# Designing a nanobody against a DUF6527 family protein

Target, a DUF6527 family protein from Actinomycetes: MKEFEKIEIVERFPQGDNFKHGVLYYNKVIRMLKYFCPCGKCEQKEALAIADTFDRAQRLWSLEINEGKATVQASVGSGNQCKSHYFIQDNVIL

Starting nanobody, numbered sequentially along the chain: QVQLVESGGGLVQAGGSLRLSCVVSGSVSSIYAMGWYRQAPGKQRELVAAIDIYGRISYVDSVKGRFTISKDNAKKTVYLQMNSLKPEDTADYFCNLEYYGSNTDDVWGQGTQVTVSS

This is the structural model for those sequences.
Amino acid sequence: MKEFEKIEIVERFPQGDNFKHGVLYYNKVIRMLKYFCPCGKCEQKEALAIADTFDRAQRLWSLEINEGKATVQASVGSGNQCKSHYFIQDNVIL
Amino acid sequence: QVQLVESGGGLVQAGGSLRLSCVVSGSVSSIYAMGWYRQAPGKQRELVAAIDIYGRISYVDSVKGRFTISKDNAKKTVYLQMNSLKPEDTADYFCNLEYYGSNTDDVWGQGTQVTVSS
Repeated sequence: MKEFEKIEIVERFPQGDNFKHGVLYYNKVIRMLKYFCPCGKCEQKEALAIADTFDRAQRLWSLEINEGKATVQASVGSGNQCKSHYFIQDNVIL
Repeated sequence: QVQLVESGGGLVQAGGSLRLSCVVSGSVSSIYAMGWYRQAPGKQRELVAAIDIYGRISYVDSVKGRFTISKDNAKKTVYLQMNSLKPEDTADYFCNLEYYGSNTDDVWGQGTQVTVSS
């Protein structure tokens, strides 16, 4: 809830119950970061298209991994019913 | 309901070429990426090539320079042009569709077999 437990770099997203809460999954093949919404109220997943540089007009986020912790530029505004809005910095949800 | 139908597989001699097609049918919203994976007997399904809605393309190293992924949005079709085929390319080839947003599971086609003889 306050932070993600870890980031896993994958070539294919885990399926079904293998997709865990609290884990960031970066699919390096399709350049997508996917994870369960950290709001604690919904069971929906967020999916962010990743590029080298944040680009709001193209709906592209950037992802930096330092010492196994992820920082995302910029904020994430959830399209889920929970309407969460947050930042991810060194796995910490702000 | 979305369905993916692959075609174009077959038997070919080493050094030959094949072109696979994957046609998307049904009502489709929120497509993020499409790609080709392959599975040899007793092995896990592995990436071959993928293309996203931005036109960004990924290949596994073993096919770079030999295979080309492309799409035709008007025909809702993704292609895999396979040149300079090798026996190690022998596998069942599957089309995959990954969604943007709320749909959590990707979609797979039924597969098309490619057999490359020496």

All structures and outcomes here are computed predictions, with no laboratory measurement behind them.

## Design 1

Problem: With D to N at position 52, R to W at 56 and D to S at 106, does the nanobody hold the target more tightly?

Solution: The prediction is yes, and this becomes the baseline. In CDR2, N52 gains a hydrogen bond to target I30's backbone. Binder R56 bonded to target I50's backbone but sat near the like-charged target R31; W56 instead packs against R31, I50 and A51, plausibly relieving repulsion. In CDR3, S106 keeps a hydrogen bond to target Q15 and adds one through its backbone. No mutation can be credited alone.

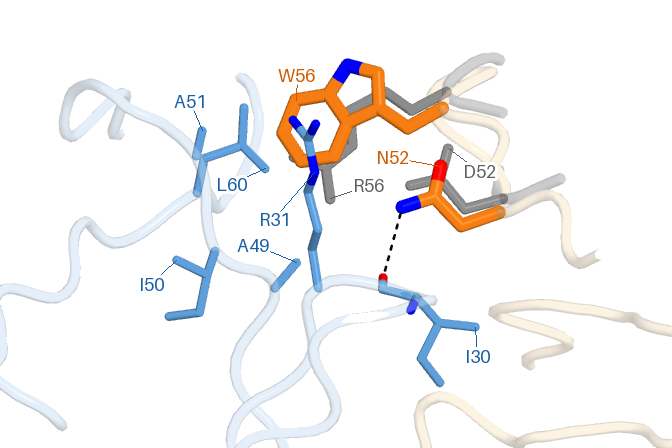
R to W at 56 and D to N at 52 near target I30, R31 and I50, with old side chains gray, new ones orange and target residues blue. Here and below, any dashes link polar atoms that lie close in one sampled model; the text follows the consensus of the predictions, so the two can differ.

## Design 2

Problem: Do S to D at position 102 and N to E at 103 improve binding, or are they a liability?

Solution: Neither; they are predicted to be neutral, and the baseline stays. D102 still rests against target Q44 but loses serine's hydrogen bond. E103 gives up Q44 and target K45's backbone. Binder D105 newly touches target Q15, which may compensate.

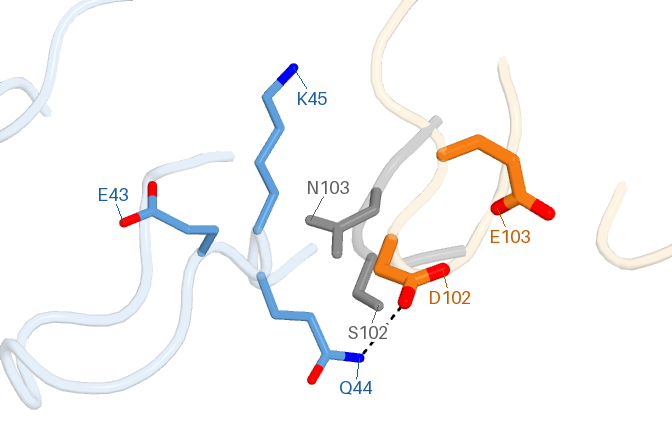
S to D at 102 and N to E at 103 near target Q44 and K45.

## Design 3

Problem: Do Y to A at position 32 and S to T at 102 make the binder less effective?

Solution: Yes, far less effective in the prediction. In CDR1, Y32 hydrogen-bonds to the backbone of target I30 and R31 while lying against I30, M32 and A49. Alanine merely grazes M32. T102 also loses target Q44, but removing the tyrosine is probably the larger cost.

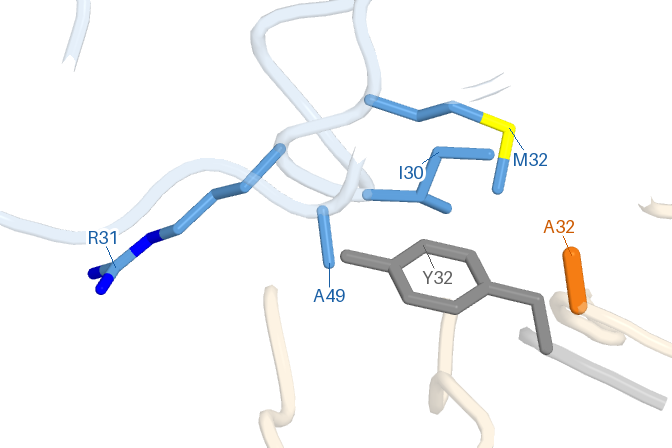
Y to A at 32 near target I30, R31, M32 and A49.

## Design 4

Problem: Do Y to L at position 99 and G to D at 101 strengthen the binder's hold?

Solution: Yes, predicted binding strengthens, giving a new baseline. Direct contacts don't explain it: L99 only brushes target M32, as tyrosine did, and D101 loses glycine's faint touch on target A47. CDR3 may settle differently, since N103 gains a hydrogen bond to target Q44 and D105 meets target Q15, although Y100 and S106 shed contacts.

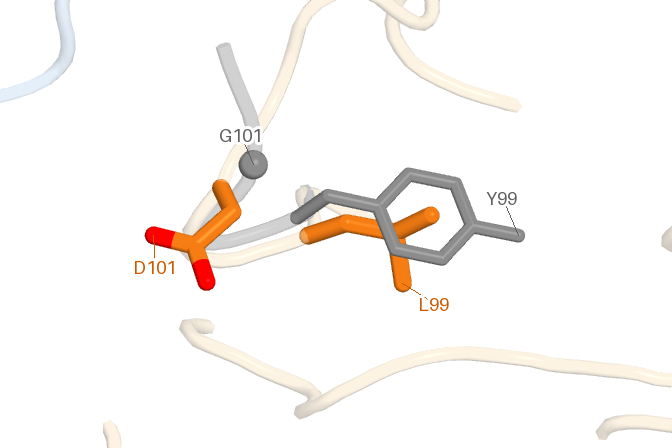
Y to L at 99 and G to D at 101, with no target residue close enough to draw.

## Design 5

Problem: Does a variant with Y to L at position 32, A to G at 50 and S to D at 58 grip more tightly?

Solution: Seemingly not; its predicted grip loosens greatly, and no reliable complex emerges. Leucine cannot supply Y32's hydrogen bonding, glycine removes a light touch on target V29 and I30, and aspartate puts charge where S58 meets V29. Any of these could contribute.

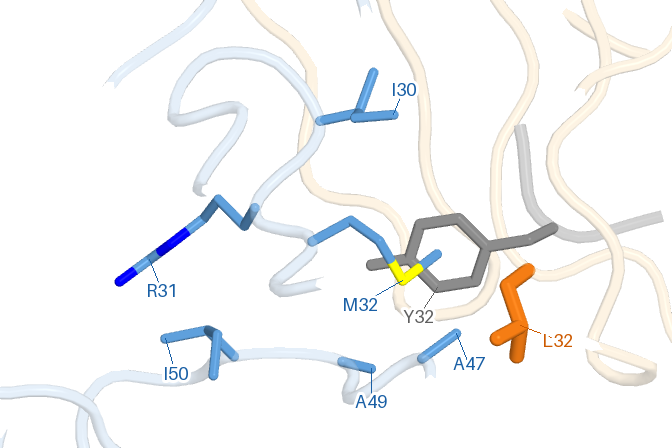
Y to L at 32 near target I30, R31, M32 and A49.

## Design 6

Problem: Are Y to V at position 32 and Y to L at 54 an improvement or a liability?

Solution: They are a severe predicted liability, leaving the binder's placement uncertain. Baseline Y54 lies against target A49 and L60 and bonds to the backbone of Q58 and R59. Both replacements are greasy but lack a ring and hydroxyl, suggesting that hydrophobicity alone is insufficient.

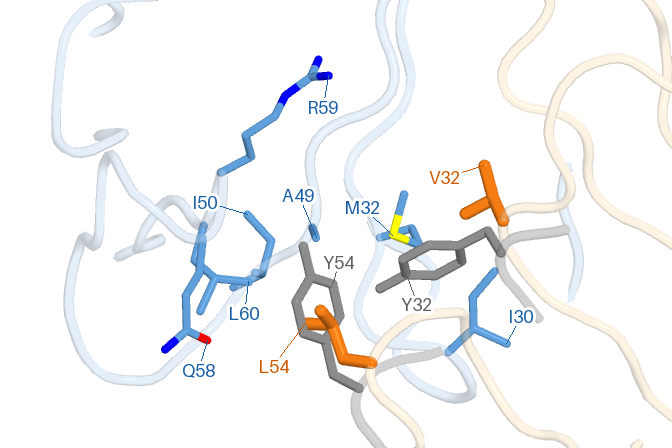
Y to V at 32 and Y to L at 54 near target I30, M32, A49 and L60.

## Design 7

Problem: Do S to L at position 58 and L to V at 99 render the binder less effective?

Solution: Yes, it is modelled as less effective. L58 still touches target V29 but cannot hydrogen-bond to its backbone as serine does. V99 loses a marginal contact with target M32, and binder D105 leaves target Q15. The missing hydrogen bond is a plausible cause.

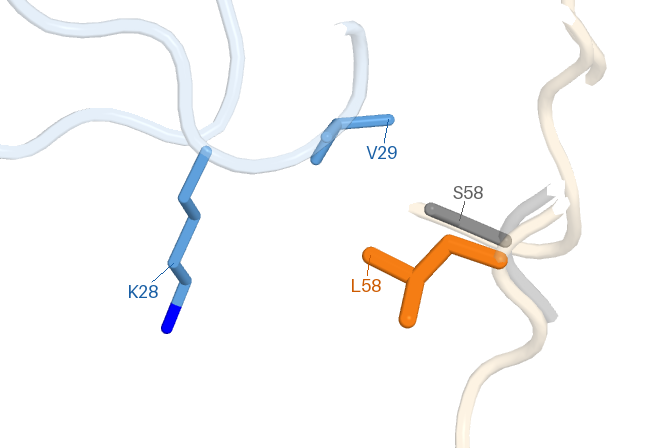
S to L at 58 near target K28 and V29.

## Design 8

Problem: Do S to G at position 58 and D to N at 105 strengthen binding?

Solution: No, computed binding gets much weaker. G58 scarcely reaches target V29. D105 touched target Q15, bonded to G16's backbone and formed a salt bridge with K45; neutral asparagine keeps none of this. Its neighbors T104 and S106 also lose backbone hydrogen bonds, suggesting that D105 steadies the loop.

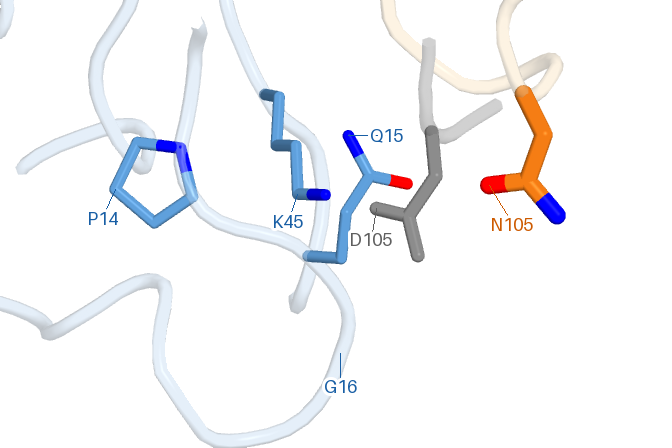
D to N at 105 near target Q15, G16 and K45.

## Design 9

Problem: With Y to R at position 32 and Y to W at 54, does the nanobody hold on more tightly?

Solution: Seemingly not; the predicted grip is far looser, with no dependable binding position. Arginine brings charge to the nonpolar patch of target I30, M32 and A49. Tryptophan stays aromatic but may fit poorly beside target L60. Their effects cannot be separated.

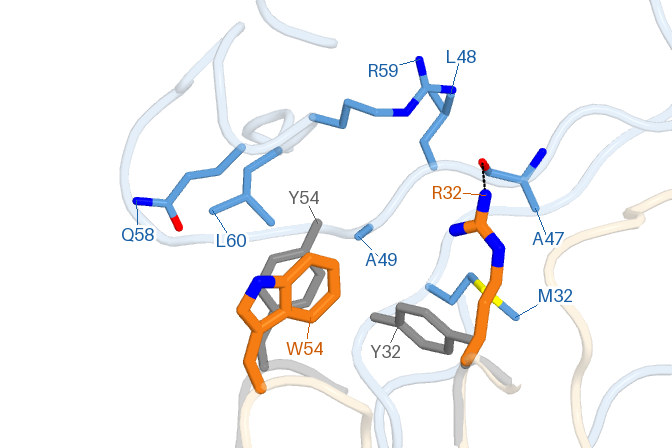
Y to R at 32 and Y to W at 54 near target M32, A49 and L60.

## Design 10

Problem: Do L to D at position 99, N to P at 103 and D to F at 105 help or hinder binding?

Solution: They hinder it, by prediction. D99 remains peripheral. P103 touches target Q44 but loses asparagine's hydrogen bonds to Q44 and K45. F105 trades aspartate's contacts for a glancing one with target K34. Binder Y37 and T104 gain packing, which apparently cannot replace the polar contacts.

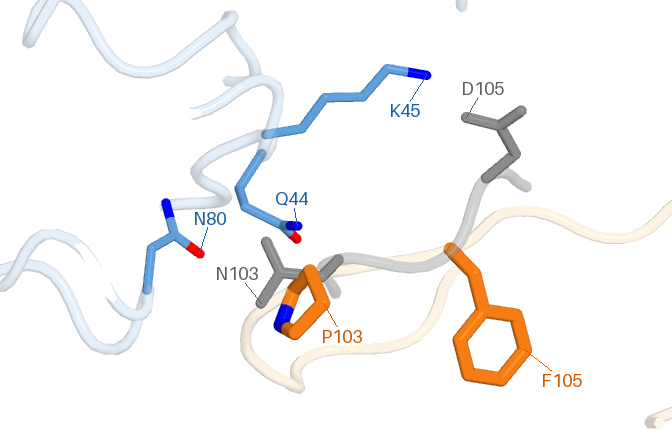
N to P at 103 and D to F at 105 near target Q44, K45 and N80, with the old binder laid onto the new pose.

## Design 11

Problem: Do T to W at position 104 and D to S at 105 make the binder less effective?

Solution: Yes, predicted binding falls sharply. W104 keeps threonine's backbone bond to target K34, spreads across M32, K34 and K45 through A47, and bonds to K45's backbone. Yet S105 and binder N103 lose their hold. A well-packed residue need not mean a better interface.

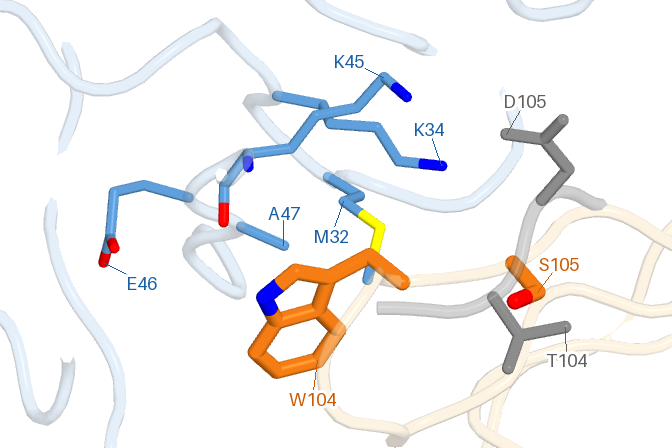
T to W at 104 and D to S at 105 near target M32, K34 and K45, with the old binder laid onto the new pose.

## Design 12

Problem: Do A to V at position 50, N to V at 103 and S to T at 106 strengthen the hold?

Solution: No, modelled binding weakens. V50 packs more fully on target V29 and I30, but V103 abandons target Q44 and K45, and T106 loses the backbone bond to target Q15. Binder D105 leaves Q15 and G16 and pairs with target K34. The CDR3 disturbance may outweigh the added packing.

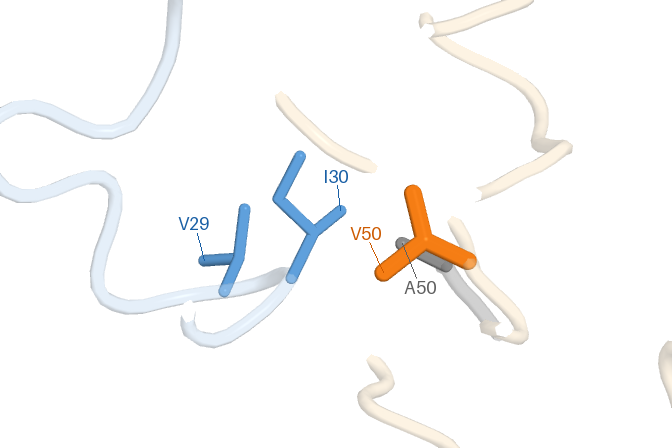
A to V at 50 near target V29 and I30.

## Design 13

Problem: Does a variant with A to T at position 33, W to F at 56 and S to R at 58 grip more tightly?

Solution: Seemingly not; it is predicted to be much looser, without a trustworthy arrangement. Threonine may crowd target I30, which A33 touches, and phenylalanine offers target R31 a smaller ring. Arginine replaces the serine at target V29 with a long cation near target K28.

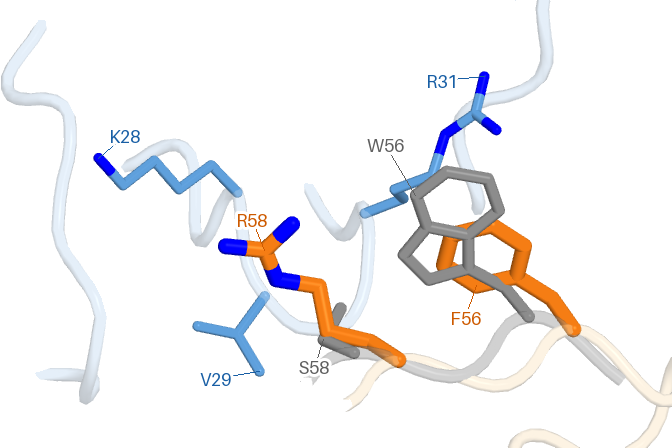
W to F at 56 and S to R at 58 near target K28, V29 and R31.

## Design 14

Problem: Do Y to R at position 54 and N to Y at 103 improve binding, or are they a liability?

Solution: They are a predicted liability. R54 touches target L60 and hydrogen-bonds to Q58, but loses A49 and tyrosine's backbone bonds. Y103 keeps target Q44 while losing K45's backbone, which binder S102 picks up. Position 54 may therefore be the costlier change.

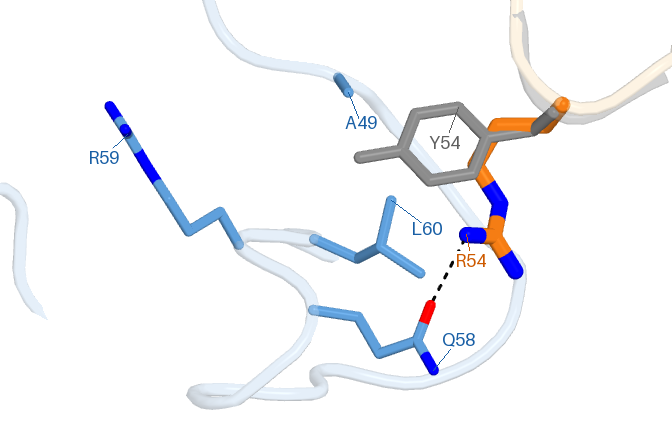
Y to R at 54 near target A49, Q58, R59 and L60.

## Design 15

Problem: Do E to R at position 98 and Y to D at 100 render the binder less effective?

Solution: Yes, drastically so in the prediction, which finds no convincing complex. E98 nestles against target F13, I30 and M32 and forms a salt bridge with K34, so arginine would likely turn attraction into repulsion. Y100 only skims the target, making it the lesser suspect.

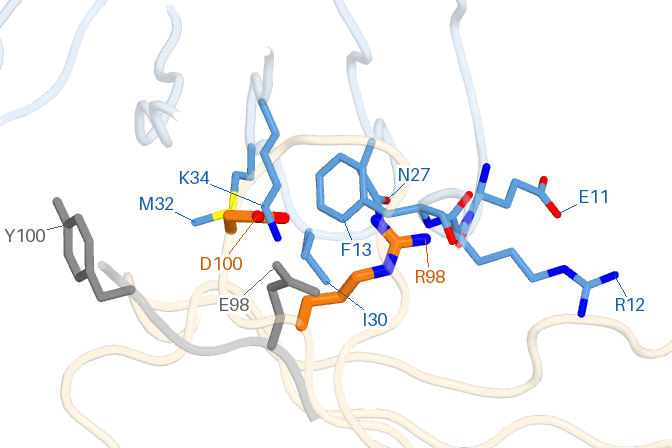
E to R at 98 and Y to D at 100 near target F13, I30, M32 and K34, with the variant laid onto the earlier design's pose.

## Design 16

Problem: Do I to F at position 53 and Y to S at 100 strengthen the binder's hold?

Solution: Yes, computed binding strengthens, and this becomes the baseline. F53 reaches target A49, where isoleucine had no lasting contact. S100 gives up little, still brushing target A47. Binder Y54 shifts from target A49 and Q58 to pack on I50 and bond to its backbone, while N52 settles against target I30. Together the mutations seem to seat CDR2 better.

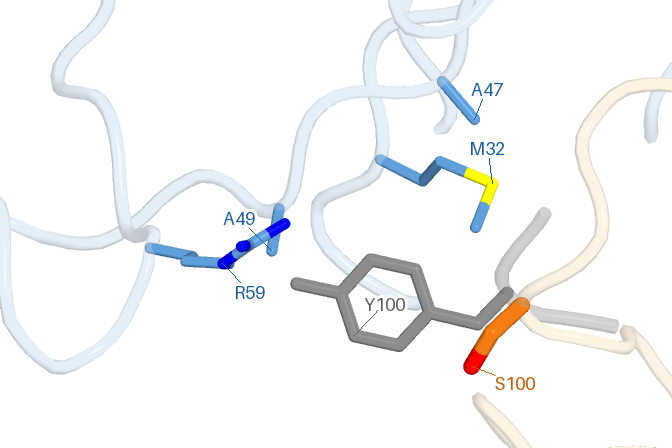
Y to S at 100 near target M32, A47, A49 and R59.

## Design 17

Problem: With E to Q at position 98 and D to T at 105, does the nanobody hold on more tightly?

Solution: Seemingly not; its predicted grip loosens greatly, and its position becomes uncertain. Glutamine has glutamate's shape but cannot form the salt bridge with target K34. Threonine removes the carboxylate beside target Q15 and G16. Either lost charge could matter.

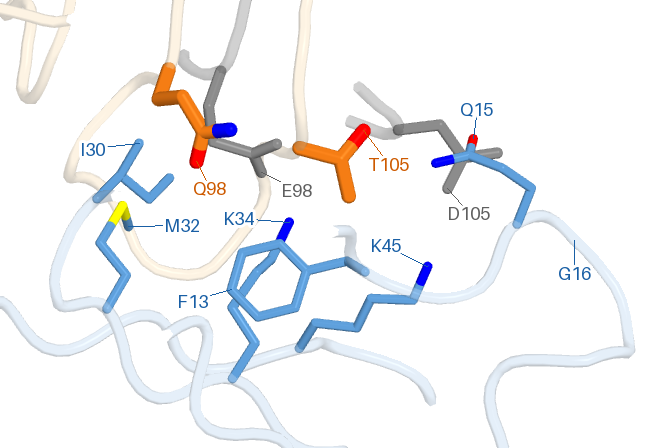
E to Q at 98 and D to T at 105 near target Q15, G16 and K34.

## Design 18

Problem: Are Y to F at position 32, S to E at 102 and D to Q at 105 an improvement or a liability?

Solution: They are a liability for predicted binding. F32 preserves the ring's packing but cannot bond to the backbone of target I30 and R31. E102 likewise keeps its packing on target K45 through A47 while losing a hydrogen bond to K45's backbone. Q105 only skirts target Q15 and G16. Packing alone appears insufficient.

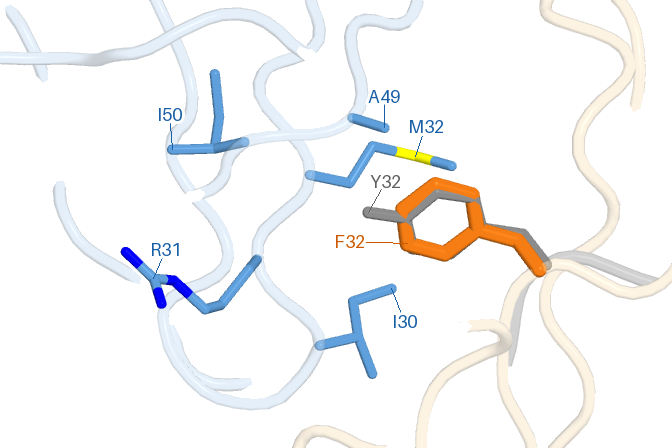
Y to F at 32 near target I30, R31, M32 and A49.

## What this target wants from a binder

The best is design 16, which also carries the mutations of designs 1 and 4 and is predicted to bind far better than the start: QVQLVESGGGLVQAGGSLRLSCVVSGSVSSIYAMGWYRQAPGKQRELVAAINFYGWISYVDSVKGRFTISKDNAKKTVYLQMNSLKPEDTADYFCNLELSDSNTDSVWGQGTQVTVSS

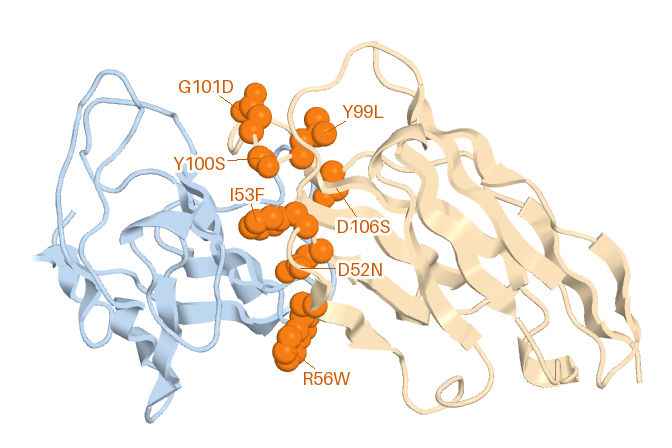
The final complex, with the target pale blue, the binder pale orange and side chains that differ from the start as orange spheres.

The predictions favor side chains that both pack and hydrogen-bond to the target's exposed backbone: Y32 at target I30 and R31, N52 at I30, Y54 at I50, and a small S58 at V29. They also favor aromatic rings, with F53 on target A49 and W56 on target R31.

In CDR3, they favor acidic E98 opposite target K34 and D105 beside target Q15 and G16. Compact polar residues at 102 through 104 and at 106 follow target Q44, K45, K34 and Q15, while 99 through 101 need little direct contact.

Every design that replaces Y32, S58, E98 or D105 fares worse, though always alongside other mutations. The predictions thus argue against losing those residues, placing positive charge near target R31 or K34, and trading CDR3's hydrogen bonds for bulk.